Side-chain swaps in a minibinder designed against a fungal RBP protein

The target was the RBP protein from Pezizomycotina, a group of fungi. Its site combined helical surface with loops bearing nonpolar side chains, histidines and acidic residues. The binder was a 92-residue minibinder.

Target sequence: MSTYQTEEIMAEGGVRWILSHEEREHLGELLDVDASTFDNLKGNIMNRSRMACKKCGKLSGLDDIVHGAVELGVHTKGLMIHTLVHGPAGGSPAHAVDCSRCSEQFEGVFLWFSPSNWTF

Starting binder sequence: SEEEEIVERVLKVLLKVPYLTSEELADYFKRLGISVERFARLFQKYKDKVLERYFKKSGLSIDVFIKGDYVYFVYGNGAVIAIPIEAVKKLN

Computed backbone of the complex, before any changes:
């Protein structure tokens, strides 16, 4: 039985996405680093619960966000690794996320929150 | 059209890349070979069509306008990116 993805509801409406082994491995592939790089990452607080892709059933993850950024070629891999490990430094624009498995756009908007703005 | 395609490409960057910085966006305009001023005009012409076609499920909104020496990119959630006009200037 494969490890499933989970989440933790935080104070003031943030959602901490607890990464599965599979999600960390996918991030490692996308960024050319070992999956253990993401074992204790801080950049996993989002504005919403994970949702299933309506086309293929994949649960939304940080791997989908990183896949889109890599595909568009705007961020360096180093910036993405740093942002994942340490968390974003400040507020982010709301953005759309496409499923990395099938390219279907997830419904709604995603915000990737800075961990410094949250009380645990 | 080429103009519509430019708007599509820039909106995909603006609306799908998390933590986009003003430096990264300015560099992207330089790679495209288009000034931010020209983009602001093209945006007004094609924004509704591109947003409806590619961003309907997300419901995202963005506005782009010139004020003083800057072009402002204002997201529906209130986030703002500002690029000096002189940072990305190209003869058209």
């Amino acid at each position: 039985m494969s490890t499933y993805q989970t989440e933790e509801i935080m104070a003031e409406g943030g959602v901490r996405w607890i990464l599965s082994h599979e999600e960390r491995e996918h991030l490692g592939e996308l960024l050319d680093v070992d999956a253990s790089t993401f074992d204790n990452l801080k950049g996993n607080i989002m504005n919403r619960s994970r949702m299933a892709c309506k086309k293929c059933g994949k649960l939304s993850g940080l791997d989908d966000i990183v896949h889109g950024a890599v595909e568009l070629g705007v961020h360096t891999k180093g910036l993405m690794i740093h942002t994942l490990v340490h968390g974003p430094a400040g507020g982010s624009p709301a953005h759309a996320v496409d499923c990395s498995r099938c390219s279907e756009q997830f419904e709604g908007v995603f915000l990737w929150f800075s961990p410094s703005n949250w009380t645990f | 059209s080429e103009e519509e395609e430019i708007v599509e490409r820039v909106l995909k960057v603006l609306l799908k890349v998390p933590y986009l910085t003003s430096e990264e966006l300015a560099d992207y305009f330089k790679r495209l070979g288009i000034s931010v001023e020209r983009f602001a005009r093209l945006f007004q012409k094609y924004k509704d069509k591109v947003l409806e076609r590619y961003f309907k499920k997300s419901g995202l909104s963005i506005d782009v306008f010139i004020k003083g020496d800057y072009v402002y990119f204002v997201y529906g959630n209130g986030a703002v990116i500002a690029i000096p006009i002189e940072a990305v200037k190209k003869l058209n």

All structures and binding outcomes described here were computed, and none was measured. In the starting model, the loop after the binder's first helix placed P18 against target I65, H95 and W112. Nearby, binder L15 and K16 met target A96 and D98, while binder Y75, N77 and A79 gathered around target P93. A script chose the swaps and made each mutant from the best design so far.

The first mutant combined K12D in helix 1 with Y75R in strand 2. Binder K12 had only grazed target L72, whereas Y75 had rested on target P93. Owing to these swaps, the complex was predicted to weaken greatly, and the starting design was kept. No reliable binding pose emerged. Trading an aromatic ring for a flexible cation beside proline may have been costly, although the charge reversal could also have contributed.

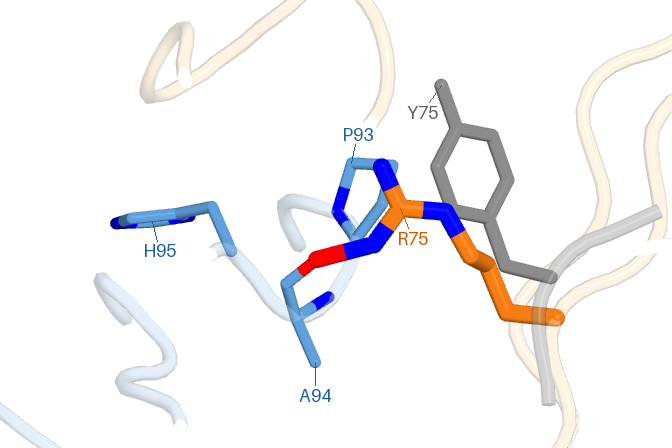
Y75R is shown near target P93, A94 and H95, with the old side chain gray, the new one orange and target residues blue. Here and below, any dashes link polar atoms that lie close in one sampled model; the text follows the consensus of the predictions, so the two can differ.

L15N changed a helix 1 residue whose backbone had hydrogen-bonded to that of target A96. Predicted affinity for the target worsened sharply, and the swap was discarded. The binder could not be placed with confidence. A backbone bond does not explain this sensitivity to the side chain, though asparagine's low helix propensity may have unsettled the segment.

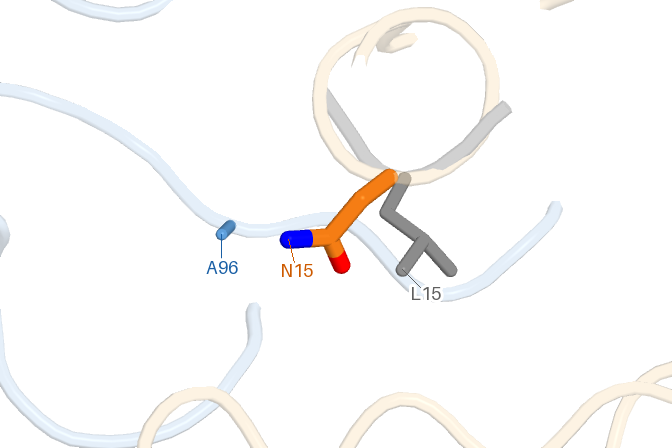
L15N is shown beside target A96.

Y19F and S58T altered two binder loops. Y19 had lain against target P88, G90, G91, S92 and W112, making several hydrogen bonds, and the S58 backbone had bonded to target Q105. This mutant was predicted to bind worse and was set aside. F19 touched target T83, P88, S92 and W112 without hydrogen bonds, while T58 met target V109. The missing polar bonds offered a plausible cause, but neither swap was tested alone.

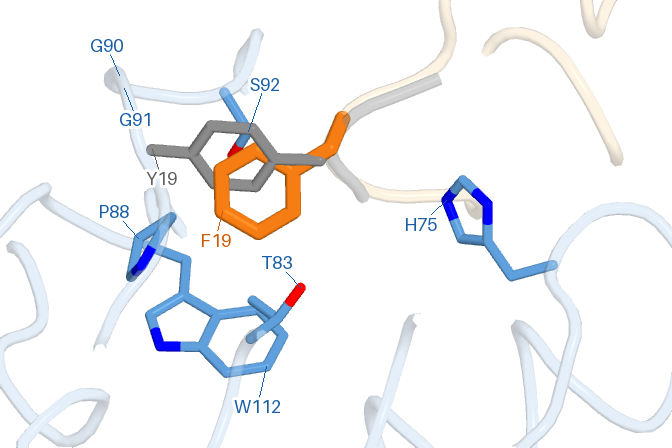
Y19F is shown among target T83, P88, G90, S92 and W112.

P18L was paired with A79L in strand 3. Binder P18 had nestled against target I65, H95 and W112, with a backbone bond to H75, and binder A79 had touched target P93. The mutant's computed affinity sank far below that of the best design so far, and it was dropped. No trustworthy complex was obtained. Both swaps added bulk, so either might have crowded a close fit.

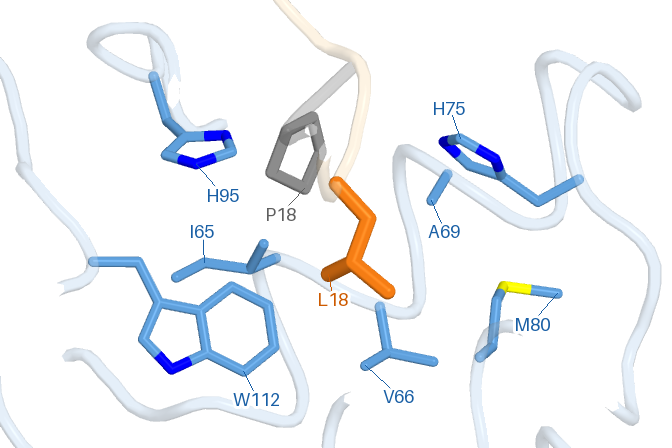
P18L is shown among target I65, A69, H75, H95 and W112.

L15F came with L60N. Binder L15 had supplied the backbone bond to target A96, and loop residue L60 had covered target A94, H95, A96 and V109. For this pair, modelled binding became much worse, and neither swap was kept. The binder's placement was uncertain. A polar amide probably suited the patch under L60 poorly, although an effect of the phenylalanine could not be excluded.

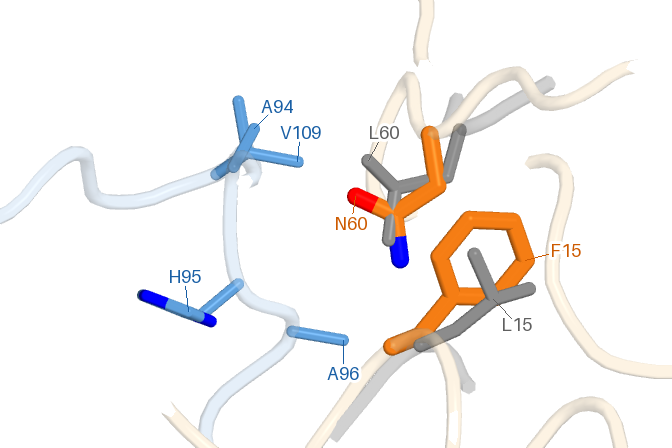
L60N and L15F are shown with target A94, H95, A96 and V109.

F55K replaced a helix 3 phenylalanine that had leaned on target A96. As a result of this swap, much of the predicted affinity was lost, and the starting design remained in place. No dependable pose was found. Lysine may have introduced an unfavorable charge at a nonpolar contact or loosened the binder's own packing.

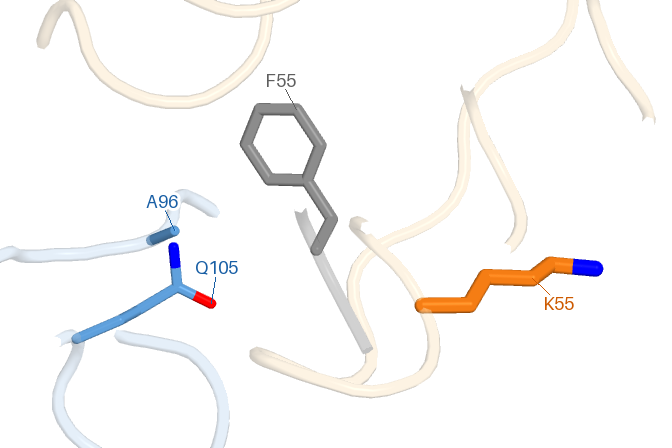
F55K is overlaid on the earlier design's pose near target A96 and Q105.

Y19V shortened the tyrosine that had spanned target P88, G90 to S92 and W112, while E24H replaced a helix 2 glutamate that had touched target V74 and hydrogen-bonded to H75. Owing to these swaps, the modelled complex strengthened, and this became the best design so far. Binder V19 retained contact with target W112 and made a backbone bond to H75, against which binder H24 also packed. Binder P18 gave up its bond to target H75 but reached A69. The compact valine may have let the loop settle better, though its contribution could not be separated from the histidine's.

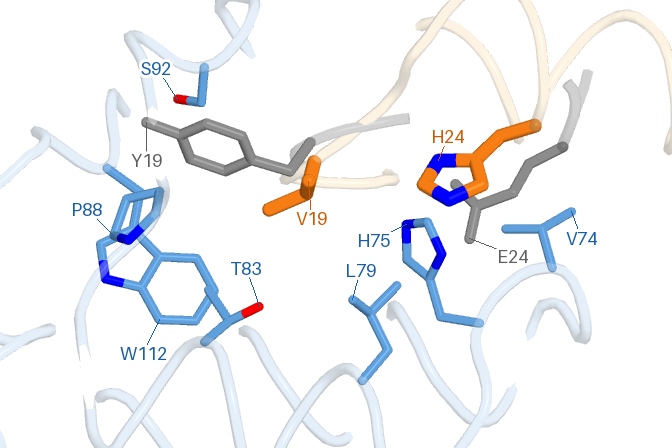
Y19V and E24H are shown with target V74, H75, P88, S92 and W112.

R31V in helix 2 was combined with the loop swap N77I. Binder R31 had brushed target G73 and V74, and N77 had packed against target A94 and hydrogen-bonded to its backbone. Computed affinity worsened greatly, so both were rejected. The bound arrangement was unresolved. Isoleucine's side chain cannot form hydrogen bonds, which may account for part of the loss.

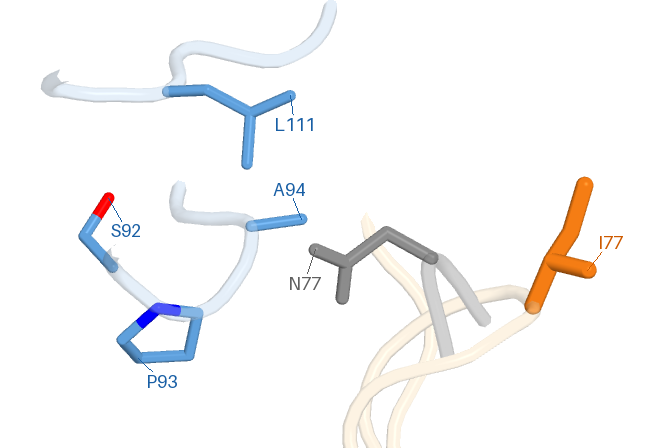
N77I is overlaid on the earlier design's pose near target S92, P93, A94 and L111.

P18Y and H24L changed the proline lying against target I65, A69, H95 and W112 and the histidine resting on target H75. This mutant was expected to bind far worse and was not retained. It yielded no convincing pose. Tyrosine may have been too large for the proline's niche, while leucine removed a polar ring beside target H75.

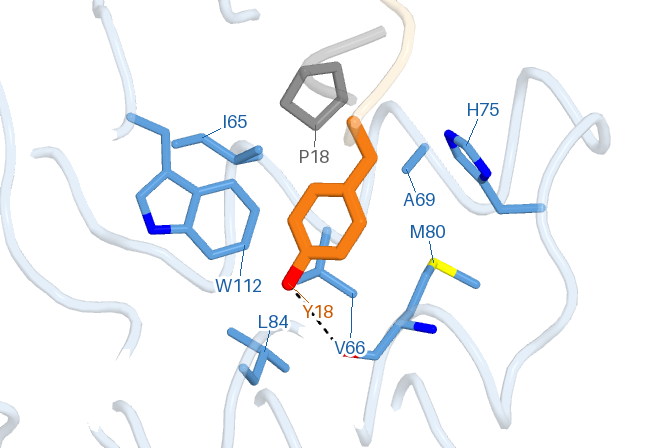
P18Y is shown among target I65, V66, A69, H75, M80 and W112.

K16P and Y75W replaced the helix 1 lysine that had formed a salt bridge with target D98 and the tyrosine on target P93. Predicted affinity fell far below that of the best design so far, which was kept. New contacts could not be assigned reliably. Proline removed the positive charge and may have distorted the helix, although the larger tryptophan might also have interfered.

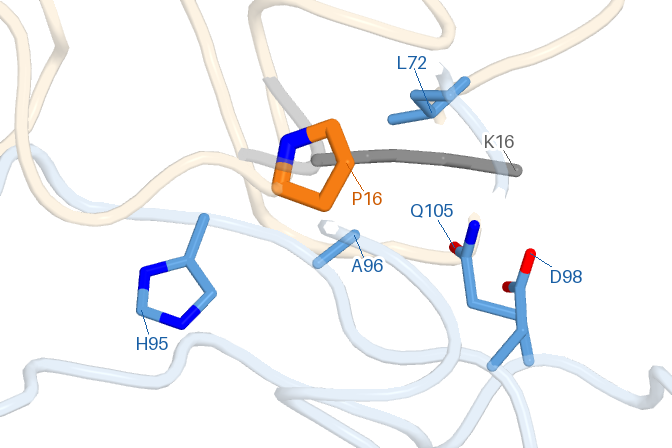
K16P is overlaid on the earlier design's pose near target L72, H95, A96 and D98.

L20F and Y75F both lay near target P93, which binder loop residue L20 had scarcely reached and Y75 had packed against. With these swaps, predicted binding got worse, and they were left behind. Both phenylalanines touched that proline, but binder V13, V17 and H24 lost contact with target V74, L72 and H75, respectively. Despite new contacts with target L79 and L111, the binder may have shifted into a poorer fit.

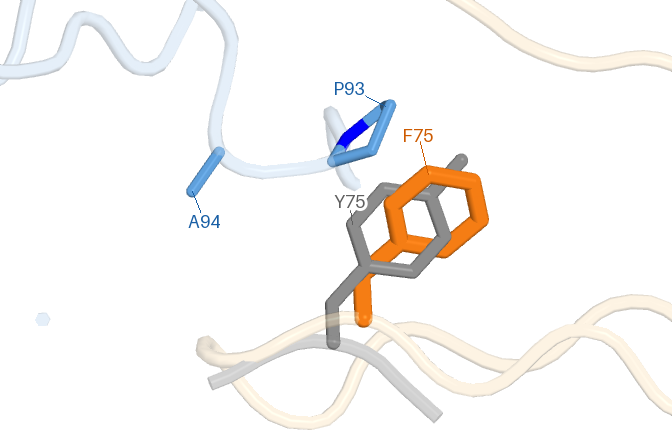
Y75F is shown beside target P93 and A94.

P18L was next combined with L60I. Binder P18 had contacted target I65, A69, H95 and W112, and L60 had covered target A94 to A96 and V109. As a result of the pair, computed affinity was reduced, and the mutant was discarded. L18 met target I65, V66, M80 and W112, whereas I60 kept only target A96 and V109. Both had left target H95, and binder N77 lost its bond to target A94, suggesting a looser hold on that loop.

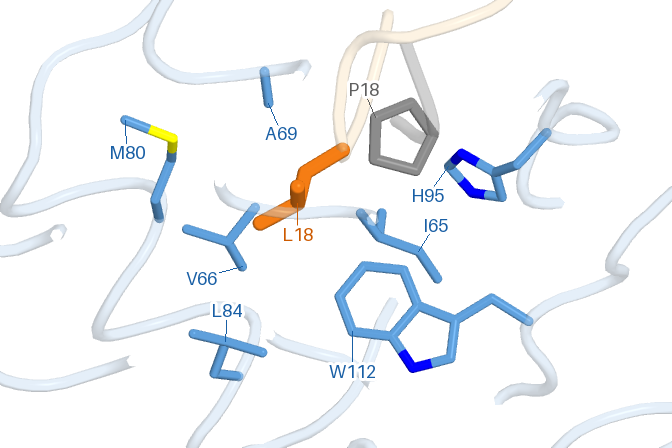
P18L is shown among target I65, V66, A69, M80, H95 and W112.

V13Y enlarged a helix 1 residue that had touched target V74, and P18H replaced the proline beside target I65, A69, H95 and W112. Owing to these swaps, the complex was predicted to weaken severely, and neither was adopted. No pose could be trusted. Crowding by tyrosine and a polar ring in the largely nonpolar niche were both possible causes.

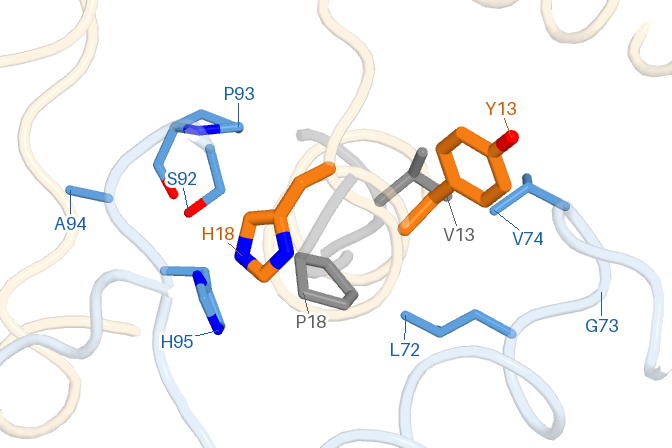
P18H and V13Y are overlaid on the earlier design's pose near target L72, V74, P93 and H95.

P18S and V19M changed that same proline and the adjacent valine, which had touched target W112 and bonded through its backbone to H75. Modelled affinity worsened, and the best design so far stood. S18 hydrogen-bonded to target H75 and H95 but no longer packed against I65 or A69, while M19 lay against target T83 and P88. The new bonds apparently did not make up for lost nonpolar packing or a more flexible loop.

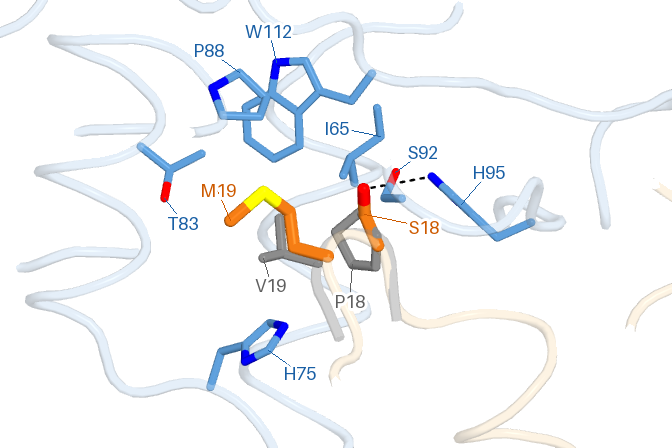
P18S and V19M are shown with target I65, H75, T83, P88, H95 and W112.

L15H altered the helix 1 position whose backbone had paired with target A96. This mutant was predicted to bind better and became the best design so far. H15 preserved the backbone bond. Binder K16 gained packing against target L72 and A96, and binder V13 moved from target V74 to L72, while binder V17 and Y54 lost contacts. The histidine itself added no contact, so the benefit was probably indirect, and the contacts left the contrast with asparagine unexplained.

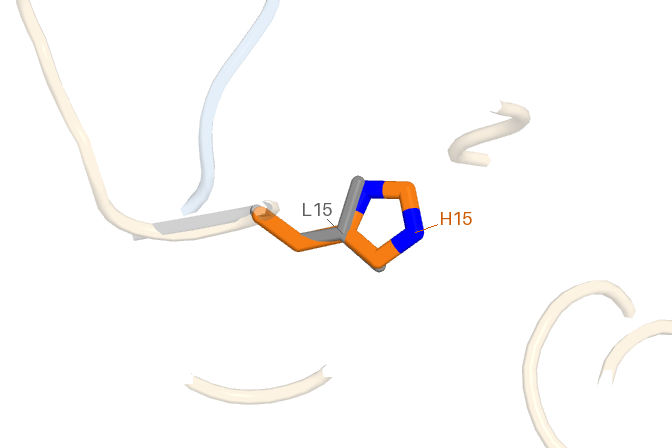
L15H is shown with no target residue near enough to be drawn.

P18V was paired with N77Y. Binder P18 had by then touched target I65, A69, H75, H95 and W112, with a backbone bond to S92. Binder N77 had bonded to the backbones of target S92 and A94 and contacted P93 and L111. For this pair, expected binding became much worse, and it was dropped. The complex could not be modelled confidently. Losing either proline's rigidity or asparagine's compact amide could have been responsible.

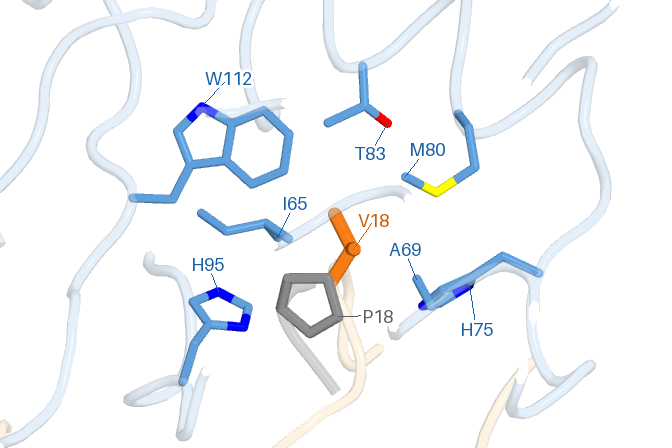
P18V is shown among target I65, A69, H75, M80, H95 and W112.

V19H and L20M changed neighboring binder loop residues. V19 had packed against target H75 and W112, with a backbone bond to the former, and L20 had rested on target P93. As a result of these swaps, predicted affinity dropped steeply, and neither was carried forward. No clear pose emerged. Histidine may have fitted less well than the smaller valine, though methionine's role remained unknown.

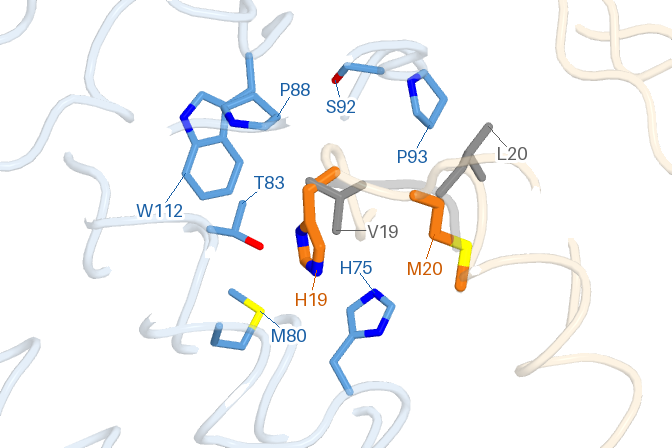
V19H and L20M are shown with target H75, T83, P88, P93 and W112.

V17L and T21N lay in the same binder loop. V17 had only skimmed target L72, H75, P93 and H95, while T21 had touched target L79. Owing to this pair, the complex was predicted to strengthen, and the mutant became the best design so far. L17 packed against target V74, N21 stayed on target L79, and binder H24 gained a hydrogen bond to target H75, although binder K16 and P18 shed some contacts. Leucine's longer reach plausibly helped, but neither swap was isolated.

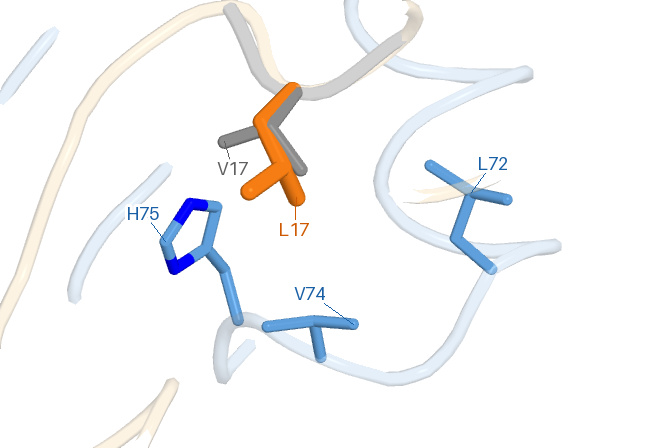
V17L is shown beside target L72, V74 and H75.

This last mutant was the best overall. It carried L15H, V17L, Y19V, T21N and E24H, had a confidently modelled interface, and was predicted to bind far better than the starting design.

Final binder sequence: SEEEEIVERVLKVLHKLPVLNSEHLADYFKRLGISVERFARLFQKYKDKVLERYFKKSGLSIDVFIKGDYVYFVYGNGAVIAIPIEAVKKLN

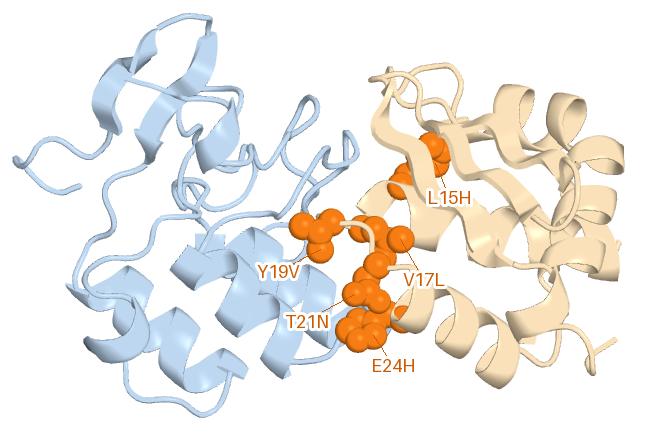
The whole final complex is shown with the target pale blue, the binder pale orange and side chains differing from the start as orange spheres.

Overall, the predictions favored a compact, nonpolar binder loop, with proline at 18 against target I65, A69, H95 and W112, valine at 19 beside target H75 and W112, and leucine at 17 on target V74. Around it, they favored histidine at binder position 15, whose backbone paired with target A96, and a design with histidine at 24 against target H75 and asparagine at 21 on target L79. The best model also retained a cation at 16 for target D98, leucine at 60 for target A94, H95 and V109, and an amide at 77 for the target backbone, with binder L20, Y75 and A79 surrounding target P93.

The clearest swaps to avoid were L15N and F55K, each predicted to be very damaging alone. Every mutant that replaced binder P18 also fared worse, as did those altering K16, L20, L60, Y75, N77 or A79. Those swaps always came in pairs, so the predictions supported keeping these residues without establishing the cost of changing each one.